# Fitting a nanobody to the Spo0A C-terminal domain

The target is a Spo0A C-terminal domain-containing protein from Eubacteriales, named for a bacterial sporulation initiation factor. The site is largely helical, with exposed leucines beside positively charged side chains. All structures and binding effects described here come from computation and have not been measured.

Target sequence: MMTNKIYGLLSSLGITANYAGFFYVADAVSMAFSDTGNLLLVTKRLYPQIAKRYNTSAKNVERNIRTIINVAWENNPQLLVDLAQNPLPCKPTPSEFIAILTISLLHSESA

Starting nanobody: QVQLQESGGGLVQAGGSLRLSCAASAALFSGNSMGWYRQAPGKERAAAAAAYADGGTDAADSVKGRFTISRDNAKNTVYLQMNSLKPEDTAVYYCAALSVTGLPRMYWGQGTQVTVSS

In silico complex, binder last:
């Protein structure tokens, strides 16, 4: 089940359901897995829907996702580099982070 | 080998217009969503506009009404028409394509500089 794979990936990065961004990222990755065009402009295609679902603003969704990225970068930056299959000279942006997770899951499902 | 090639950048006065072009290989262009991104000095790269495979388009709120993305399928080219330019639009503009055939991957151009002077 895709949801369990997303949760497992976030857990590997040191992220738990204590963070609101845990659920925001999981929803973002699930939506992008279903339609990869969603990755091109997350502020139009992902954040508004997530914000509506959790009764919050798109700015708050992005802020909480950035917190998640900080945690992941501090806890296991090598896993992010491995998932990206490219050097990451610095912390990824929210759209890059969502893309890294989504594309990694797409690769594992096509095997 | 070059799969995405941007052109049309340059120096322009505030209030002016500029059109960016992105020539893509036929394989990368066909059936894939394309976008324009920009990175201003000291900022992270952010999406400006997207042209989806289904024919829809979006623009970021910061450029909505001023920037228009379009596709020319005959030339495998995506355009970004930028009107009413402001100094804050100064950035390196990148073309990108999201390929979903085979192993999904994001492809990036080398970027073209746009400088808007007051």
């Amino acid at each position: 089940m895709m949801t369990n794979k997303i949760y497992g990936l976030l857990s590997s990065l040191g992220i738990t359901a204590n963070y609101a961004g845990f659920f925001y990222v999981a929803d973002a990755v699930s939506m992008a897995f279903s339609d990869t065009g969603n990755l091109l402009l997350v502020t139009k295609r992902l954040y508004p829907q997530i914000a509506k679902r959790y009764n919050t603003s798109a700015k708050n969704v992005e802020r909480n996702i950035r917190t998640i990225i900080n945690v992941a970068w501090e806890n296991n930056p090598q896993l992010l580099v491995d998932l990206a299959q490219n050097p990451l000279p610095c912390k990824p942006t929210p759209s890059e982070f969502i893309a890294i997770l989504t594309i990694s899951l797409l690769h594992s499902e096509s095997a | 080998q070059v799969q995405l090639q941007e052109s049309g950048g340059g120096l322009v006065q505030a209030g002016g217009s500029l059109r960016l072009s992105c020539a893509a290989s036929a394989a990368l262009f066909s059936g894939n969503s394309m976008g324009w991104y920009r990175q201003a000095p000291g900022k992270e790269r952010a999406a400006a506009a997207a042209a989806y495979a289904d024919g829809g388009t979006d623009a970021a709120d910061s450029v909505k009404g001023r920037f228009t993305i379009s596709r020319d399928n005959a030339k495998n080219t995506v355009y970004l028409q930028m009107n009413s330019l402001k100094p804050e639009d100064t950035a390196v503009y990148y073309c990108a394509a999201l390929s979903v055939t085979g192993l999904p991957r994001m492809y990036w151009g080398q970027g073209t500089q746009v400088t808007v002077s007051s």

Numbering runs sequentially along each chain, without an antibody scheme. The target's Leu40 and Leu41 offer a hydrophobic patch, with Lys44 and Arg45 nearby, and the site extends to Thr36, Arg66, Leu106 and His107. Each variant is compared with the parent sequence, meaning the best design up to that point.

## 1. Pro104Phe

The binder's Pro104, in CDR3, rests against the target's Leu106 and His107, and its backbone hydrogen-bonds to His107. What does an aromatic ring do here?

Predicted binding is reduced. The variant has no reliable modelled placement, so its contacts are unknown, but phenylalanine may be too bulky.

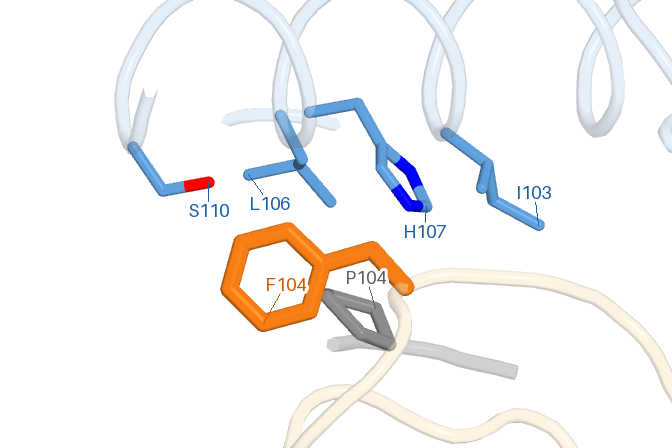
Pro104Phe near the target's Leu106 and His107, with the old side chain gray, the new one orange and target residues blue. Each close-up shows one of several predicted models, with close polar atoms joined by dashes; some don't hold up in repeat predictions, and the text doesn't count them.

## 2. Leu98Phe

Also in CDR3, Leu98 touches the target's Thr36. How does a larger hydrophobic residue fare?

The mutation is predicted to be damaging, and the binding arrangement becomes uncertain. A flat, rigid ring may fit this space less well than leucine does.

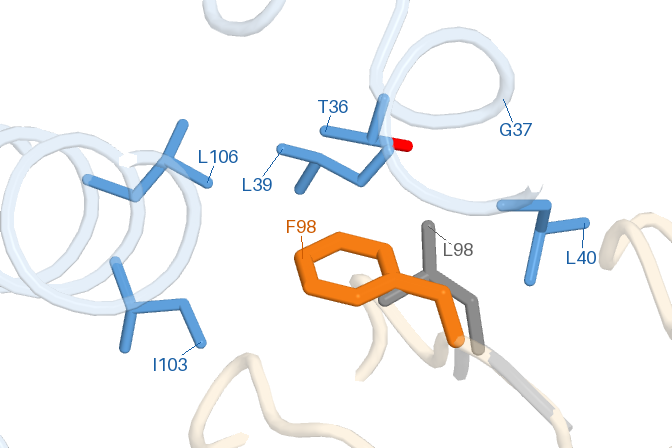
Leu98Phe beside the target's Thr36, Leu39 and Leu40.

## 3. Ser33Arg

Ser33, in CDR1, lies against the target's Leu40. What happens when it becomes long and positively charged?

This is predicted to destabilize the complex severely. No dependable structure emerges, though arginine plausibly crowds Leu40 and brings charge to a nonpolar surface.

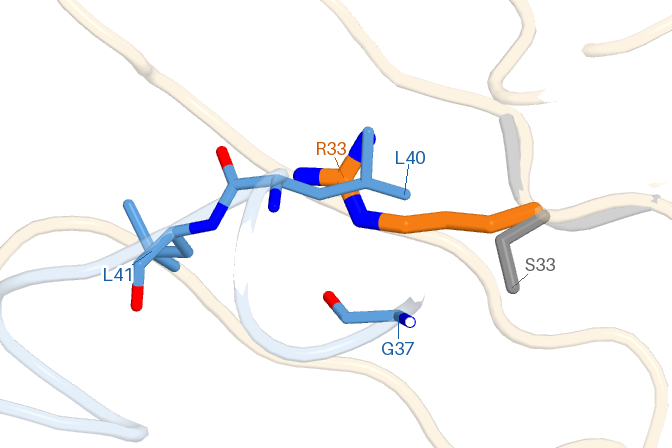
Ser33Arg, overlaid on the parent's pose, near the target's Gly37, Leu40 and Leu41.

## 4. Tyr52Lys

The CDR2 residue Tyr52 covers the target's Gly37, Leu40 and Arg45. Can lysine take over that role?

Predicted binding is reduced, and the model cannot place the nanobody with confidence. Lysine lacks the ring's broad face, and its charge may be unwelcome beside Arg45.

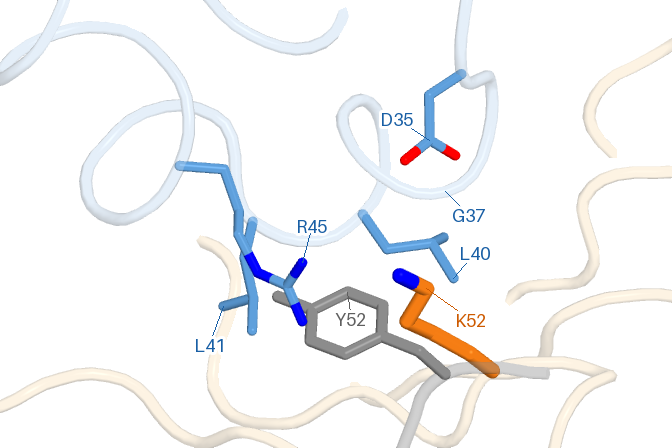
Tyr52Lys among the target's Gly37, Leu40 and Arg45.

## 5. Leu98Gly

What if the binder's Leu98, which meets the target's Thr36, loses its side chain altogether?

The loss is predicted to be damaging and leaves the pose in doubt. Glycine probably gives up packing and loosens CDR3. Together with the phenylalanine result, this suggests a preference for a medium-sized side chain.

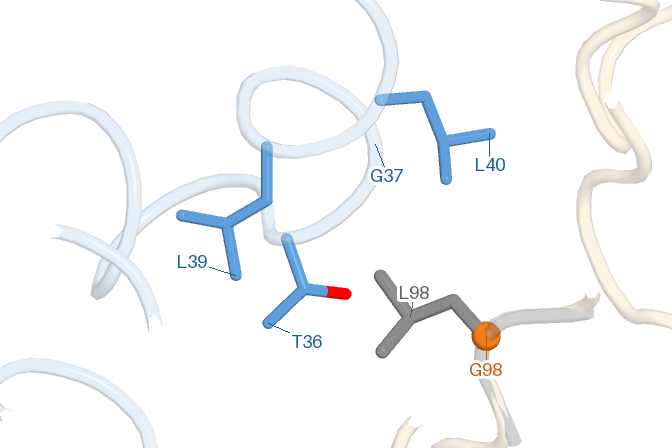
Leu98Gly, superimposed on the parent's pose, near the target's Thr36 and Leu39.

## 6. Tyr52Asn

Asparagine is polar but uncharged. How does it serve in place of the binder's Tyr52, against the target's Gly37, Leu40 and Arg45?

It is predicted to destabilize the complex, again without a trustworthy pose. Since a neutral replacement also suffers, the missing ring is a likelier common cause than charge.

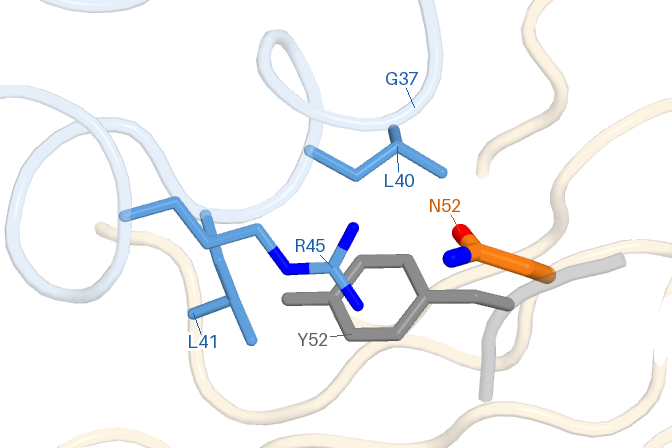
Tyr52Asn facing the target's Gly37, Leu40 and Arg45.

## 7. Met34Phe

Met34, in CDR1, only grazes the target's Leu40. Does phenylalanine make a difference at so marginal a position?

Predicted binding is improved, and Met34Phe enters the parent sequence. Phe34 is just as peripheral, but the binder's Tyr52 now hydrogen-bonds to the target's Arg45. Position 34 usually points into a nanobody's core, so the ring may act indirectly, by adjusting the neighboring loops.

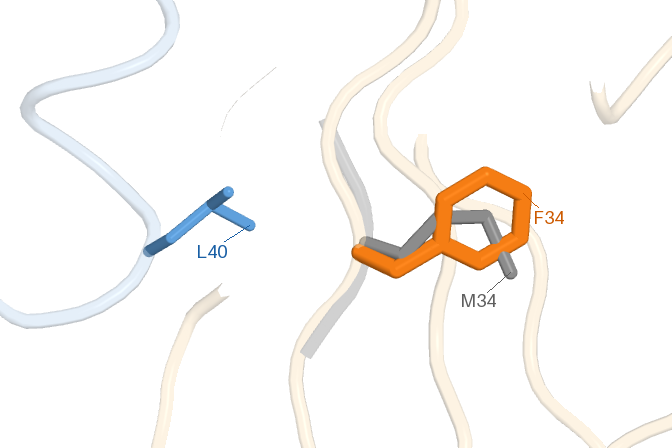
Met34Phe with the target's Leu40.

## 8. Ser33Val

Would a small hydrophobic residue suit the spot where the binder's Ser33 meets the target's Leu40?

Valine is predicted to be highly damaging, with no credible placement on the target. Both it and arginine are larger than serine, so space may be tight, or the serine hydroxyl may help shape the loop.

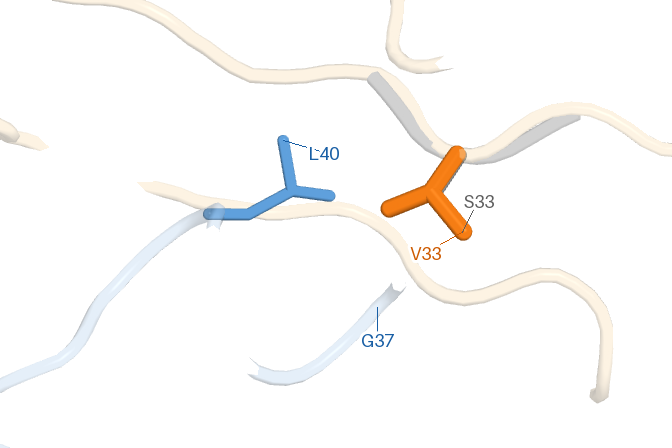
Ser33Val, laid onto the parent's pose, beside the target's Gly37 and Leu40.

## 9. Phe34Ile

The binder's Phe34 makes only glancing contact with the target's Leu40. Will another hydrophobic residue do as well?

Predicted binding is reduced. Ile34 still scarcely reaches Leu40, but other binder residues shift: Tyr37 gains packing on Leu40 and Leu98 on the target's Ile103, while Met106 loses its contact with Leu40. These exchanges do not clearly explain the result, though they fit an indirect role for position 34.

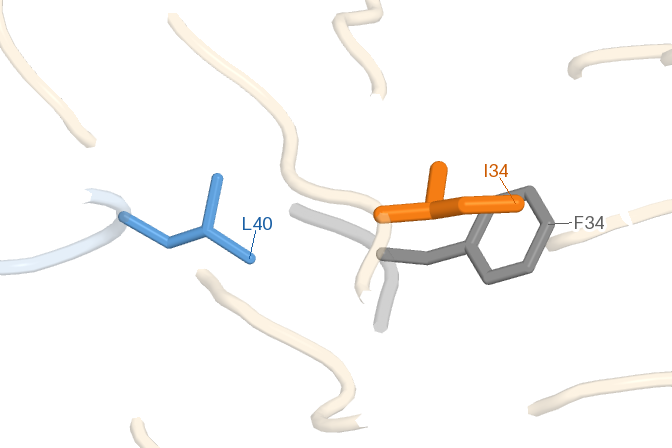
Phe34Ile with the target's Leu40.

## 10. Pro104Ala

How much does the proline ring matter where the binder's Pro104 meets the target's Leu106 and His107?

Alanine is predicted to be tolerated, with binding about unchanged, and the parent sequence keeps proline. Ala104 no longer packs against His107 but retains the Leu106 contact and the backbone hydrogen bond to His107. A compact residue that preserves these appears sufficient.

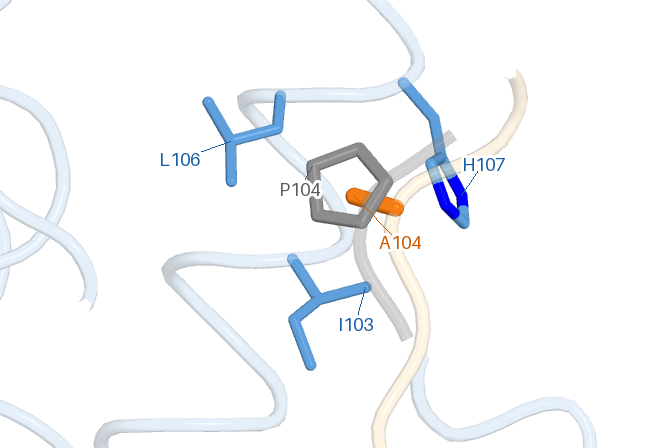
Pro104Ala next to the target's Ile103, Leu106 and His107.

## 11. Leu98Phe with Phe34 present

The binder's Leu98 still contacts the target's Thr36. Does phenylalanine behave differently now that the parent sequence carries Phe34?

Once more it is predicted to destabilize the complex. This time the contacts can be read: Phe98 reaches the target's Thr36, Leu39, Ile103 and Leu106, while the binder's Tyr52 loses its hydrogen bond to Arg45. The ring may nudge the rest of the interface out of position, so wider contact need not mean better fit.

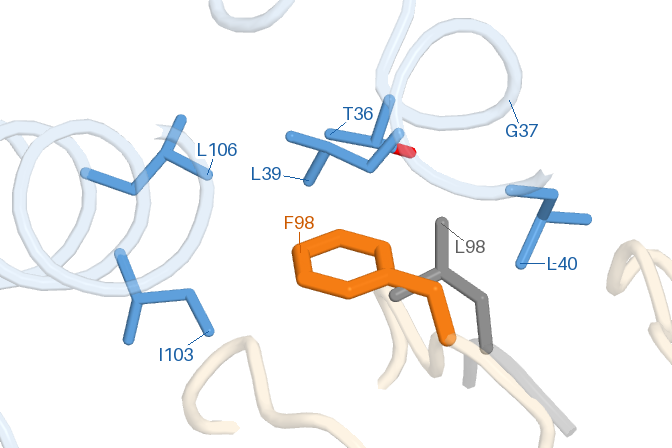
Leu98Phe among the target's Thr36, Leu39, Ile103 and Leu106.

## 12. Pro104Leu

The binder's Pro104 sits against a leucine, the target's Leu106, as well as His107. What comes of giving it a matching leucine side chain?

Predicted binding is sharply reduced, and no convincing pose is found. Hydrophobic character is evidently not enough, perhaps because the longer side chain keeps the backbone away from His107.

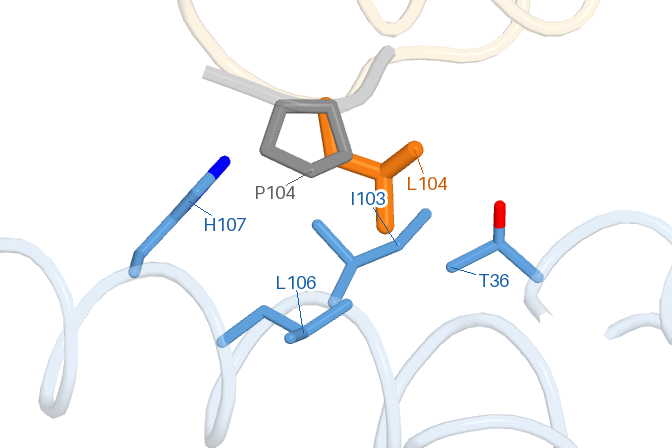
Pro104Leu near the target's Ile103, Leu106 and His107.

## 13. Pro104Asn

Asparagine can donate and accept hydrogen bonds. How does it compare with the binder's Pro104 beside the target's Leu106 and His107?

This mutation is predicted to be very damaging, and the geometry is unresolved. Only alanine has matched proline, which suggests limited room, although size alone does not explain how severe each loss is.

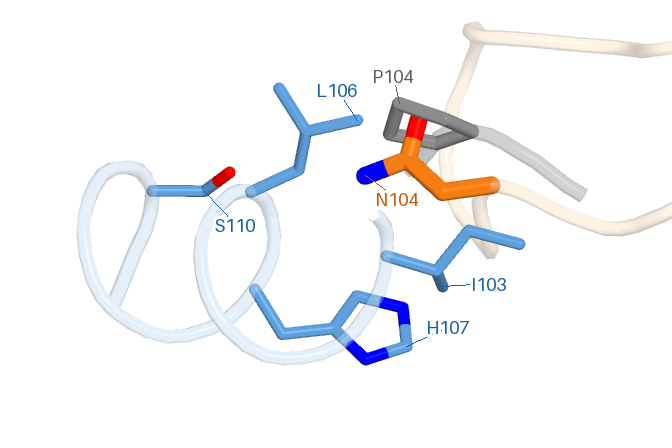
Pro104Asn near the target's Leu106, His107 and Ser110.

## 14. Asp58Tyr

Asp58, in CDR2, lies against the target's Lys44. What follows from trading its carboxylate for an aromatic ring?

The trade is predicted to destabilize the complex greatly, leaving no reliable pose to inspect. It removes a negative charge near the target's Lys44 and Arg45 and adds bulk, and either could be responsible.

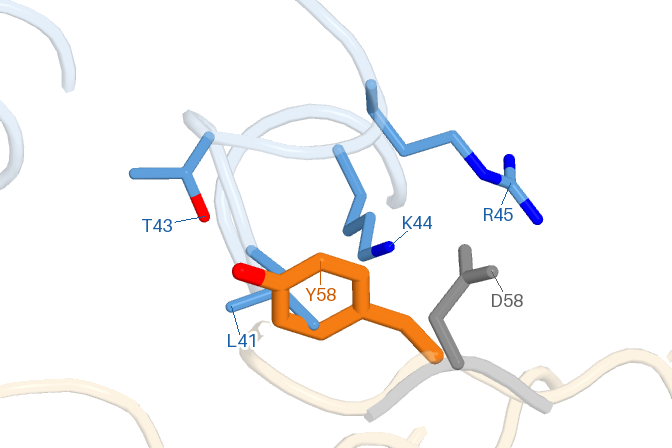
Asp58Tyr, overlaid on the parent's pose, by the target's Leu41, Lys44 and Arg45.

## 15. Tyr52Phe

The binder's Tyr52 covers the target's Gly37, Leu40 and Arg45 and hydrogen-bonds to that arginine. What is the effect of removing just its hydroxyl?

The mutation is predicted to be advantageous and joins the parent sequence. Phe52 keeps the packing without the hydrogen bond. The binder's Ala50 and Asp58 now reach the target's Leu41, and Asp58 forms a salt bridge with Lys44, while Ser33 loses contact with Leu40. The ring seems to be what counts, and shedding the hydroxyl may let CDR2 settle more closely.

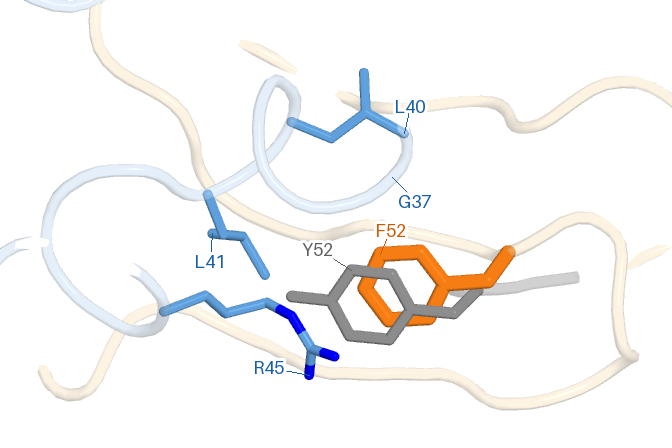
Tyr52Phe against the target's Gly37, Leu40, Leu41 and Arg45.

## 16. Met106Ile

In CDR3, Met106 touches the target's Leu40, and its backbone hydrogen-bonds to the target's Asn86. How does the branched isoleucine compare?

Predicted binding is reduced. Ile106 gives up both interactions and meets the target's Ile103 instead. The binder's Leu98 gains contact with Leu40, but its Arg105 loses a hydrogen bond to the backbone of the target's Gln85. Methionine's flexible reach probably lets this stretch engage Leu40 and the target's loop together.

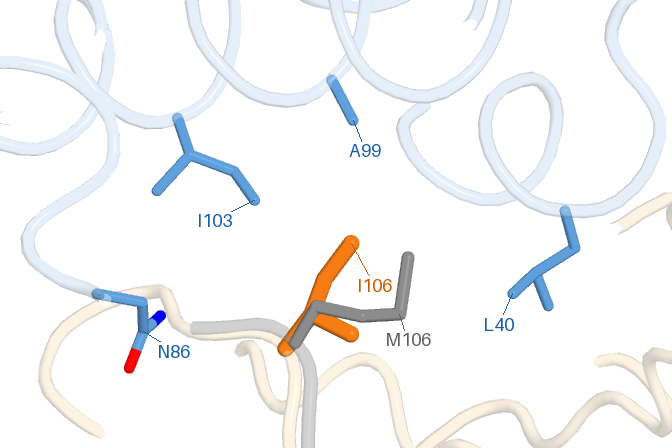
Met106Ile with the target's Leu40, Asn86 and Ile103.

## 17. Val100Thr

The CDR3 residue Val100 rests on the target's Thr36. What happens when a hydroxyl replaces one of its methyl groups?

Threonine is predicted to stabilize the complex, and the mutation is kept. Thr100 still packs against Thr36, so the contacts do not explain the gain. A similarly shaped but more polar residue may be more comfortable if this spot is partly exposed to water.

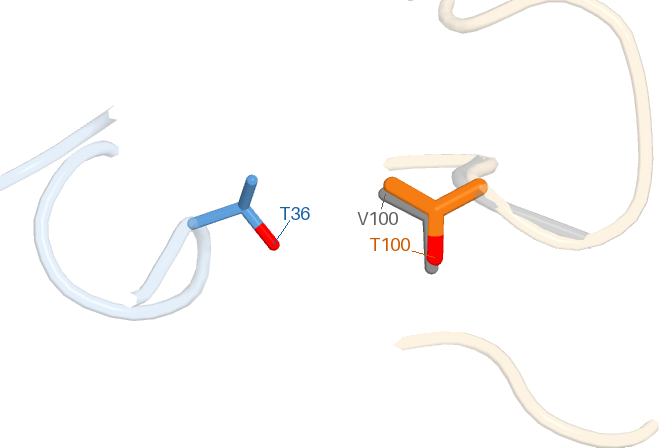
Val100Thr beside the target's Thr36.

## What this target wants from a binder

The best design carries Met34Phe/Tyr52Phe/Val100Thr. Its predicted binding is greatly improved over the starting nanobody, and its interface is modelled with confidence.

Final nanobody: QVQLQESGGGLVQAGGSLRLSCAASAALFSGNSFGWYRQAPGKERAAAAAAFADGGTDAADSVKGRFTISRDNAKNTVYLQMNSLKPEDTAVYYCAALSTTGLPRMYWGQGTQVTVSS

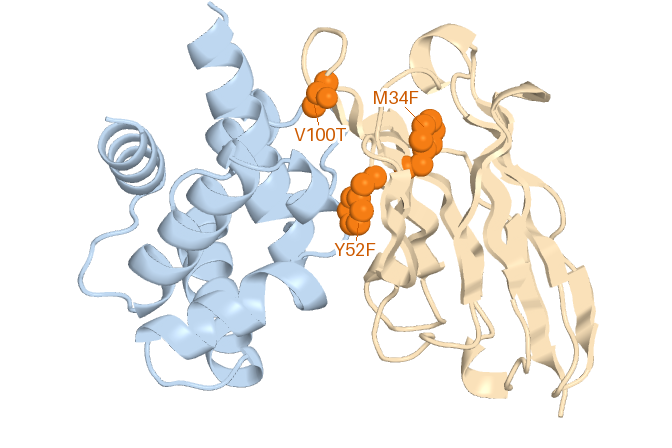
The whole final complex, with the target pale blue, the binder pale orange and the side chains of Met34Phe/Tyr52Phe/Val100Thr as orange spheres.

The predictions favor nonpolar cover for the target's Leu40 and Leu41, supplied by the binder's Tyr37, Ala47, Ala50, Phe52 and Met106. Binder position 52 does best with an aromatic ring lacking a hydroxyl, 106 prefers methionine to isoleucine, and 34 favors phenylalanine despite hardly touching the target.

Around that patch, the model pairs acidic binder residues with basic target ones: Asp58 with Lys44 and Arg45, Asp61 with Lys44, and Glu44 with Arg66. Of these, only Asp58 is tested by mutation.

In CDR3, the predictions favor leucine at 98 and threonine at 100 against the target's Thr36, and proline or alanine at 104, with a backbone hydrogen bond to the target's His107. The binder's Arg105 and Met106 add hydrogen bonds to the target's Asn86.

They argue against enlarging the binder's Ser33 or Pro104, removing the ring at 52, putting phenylalanine or glycine at 98, and replacing Asp58 with tyrosine. Across this site, changes that roughly preserve shape are predicted to serve better than attempts to add contact through bulk.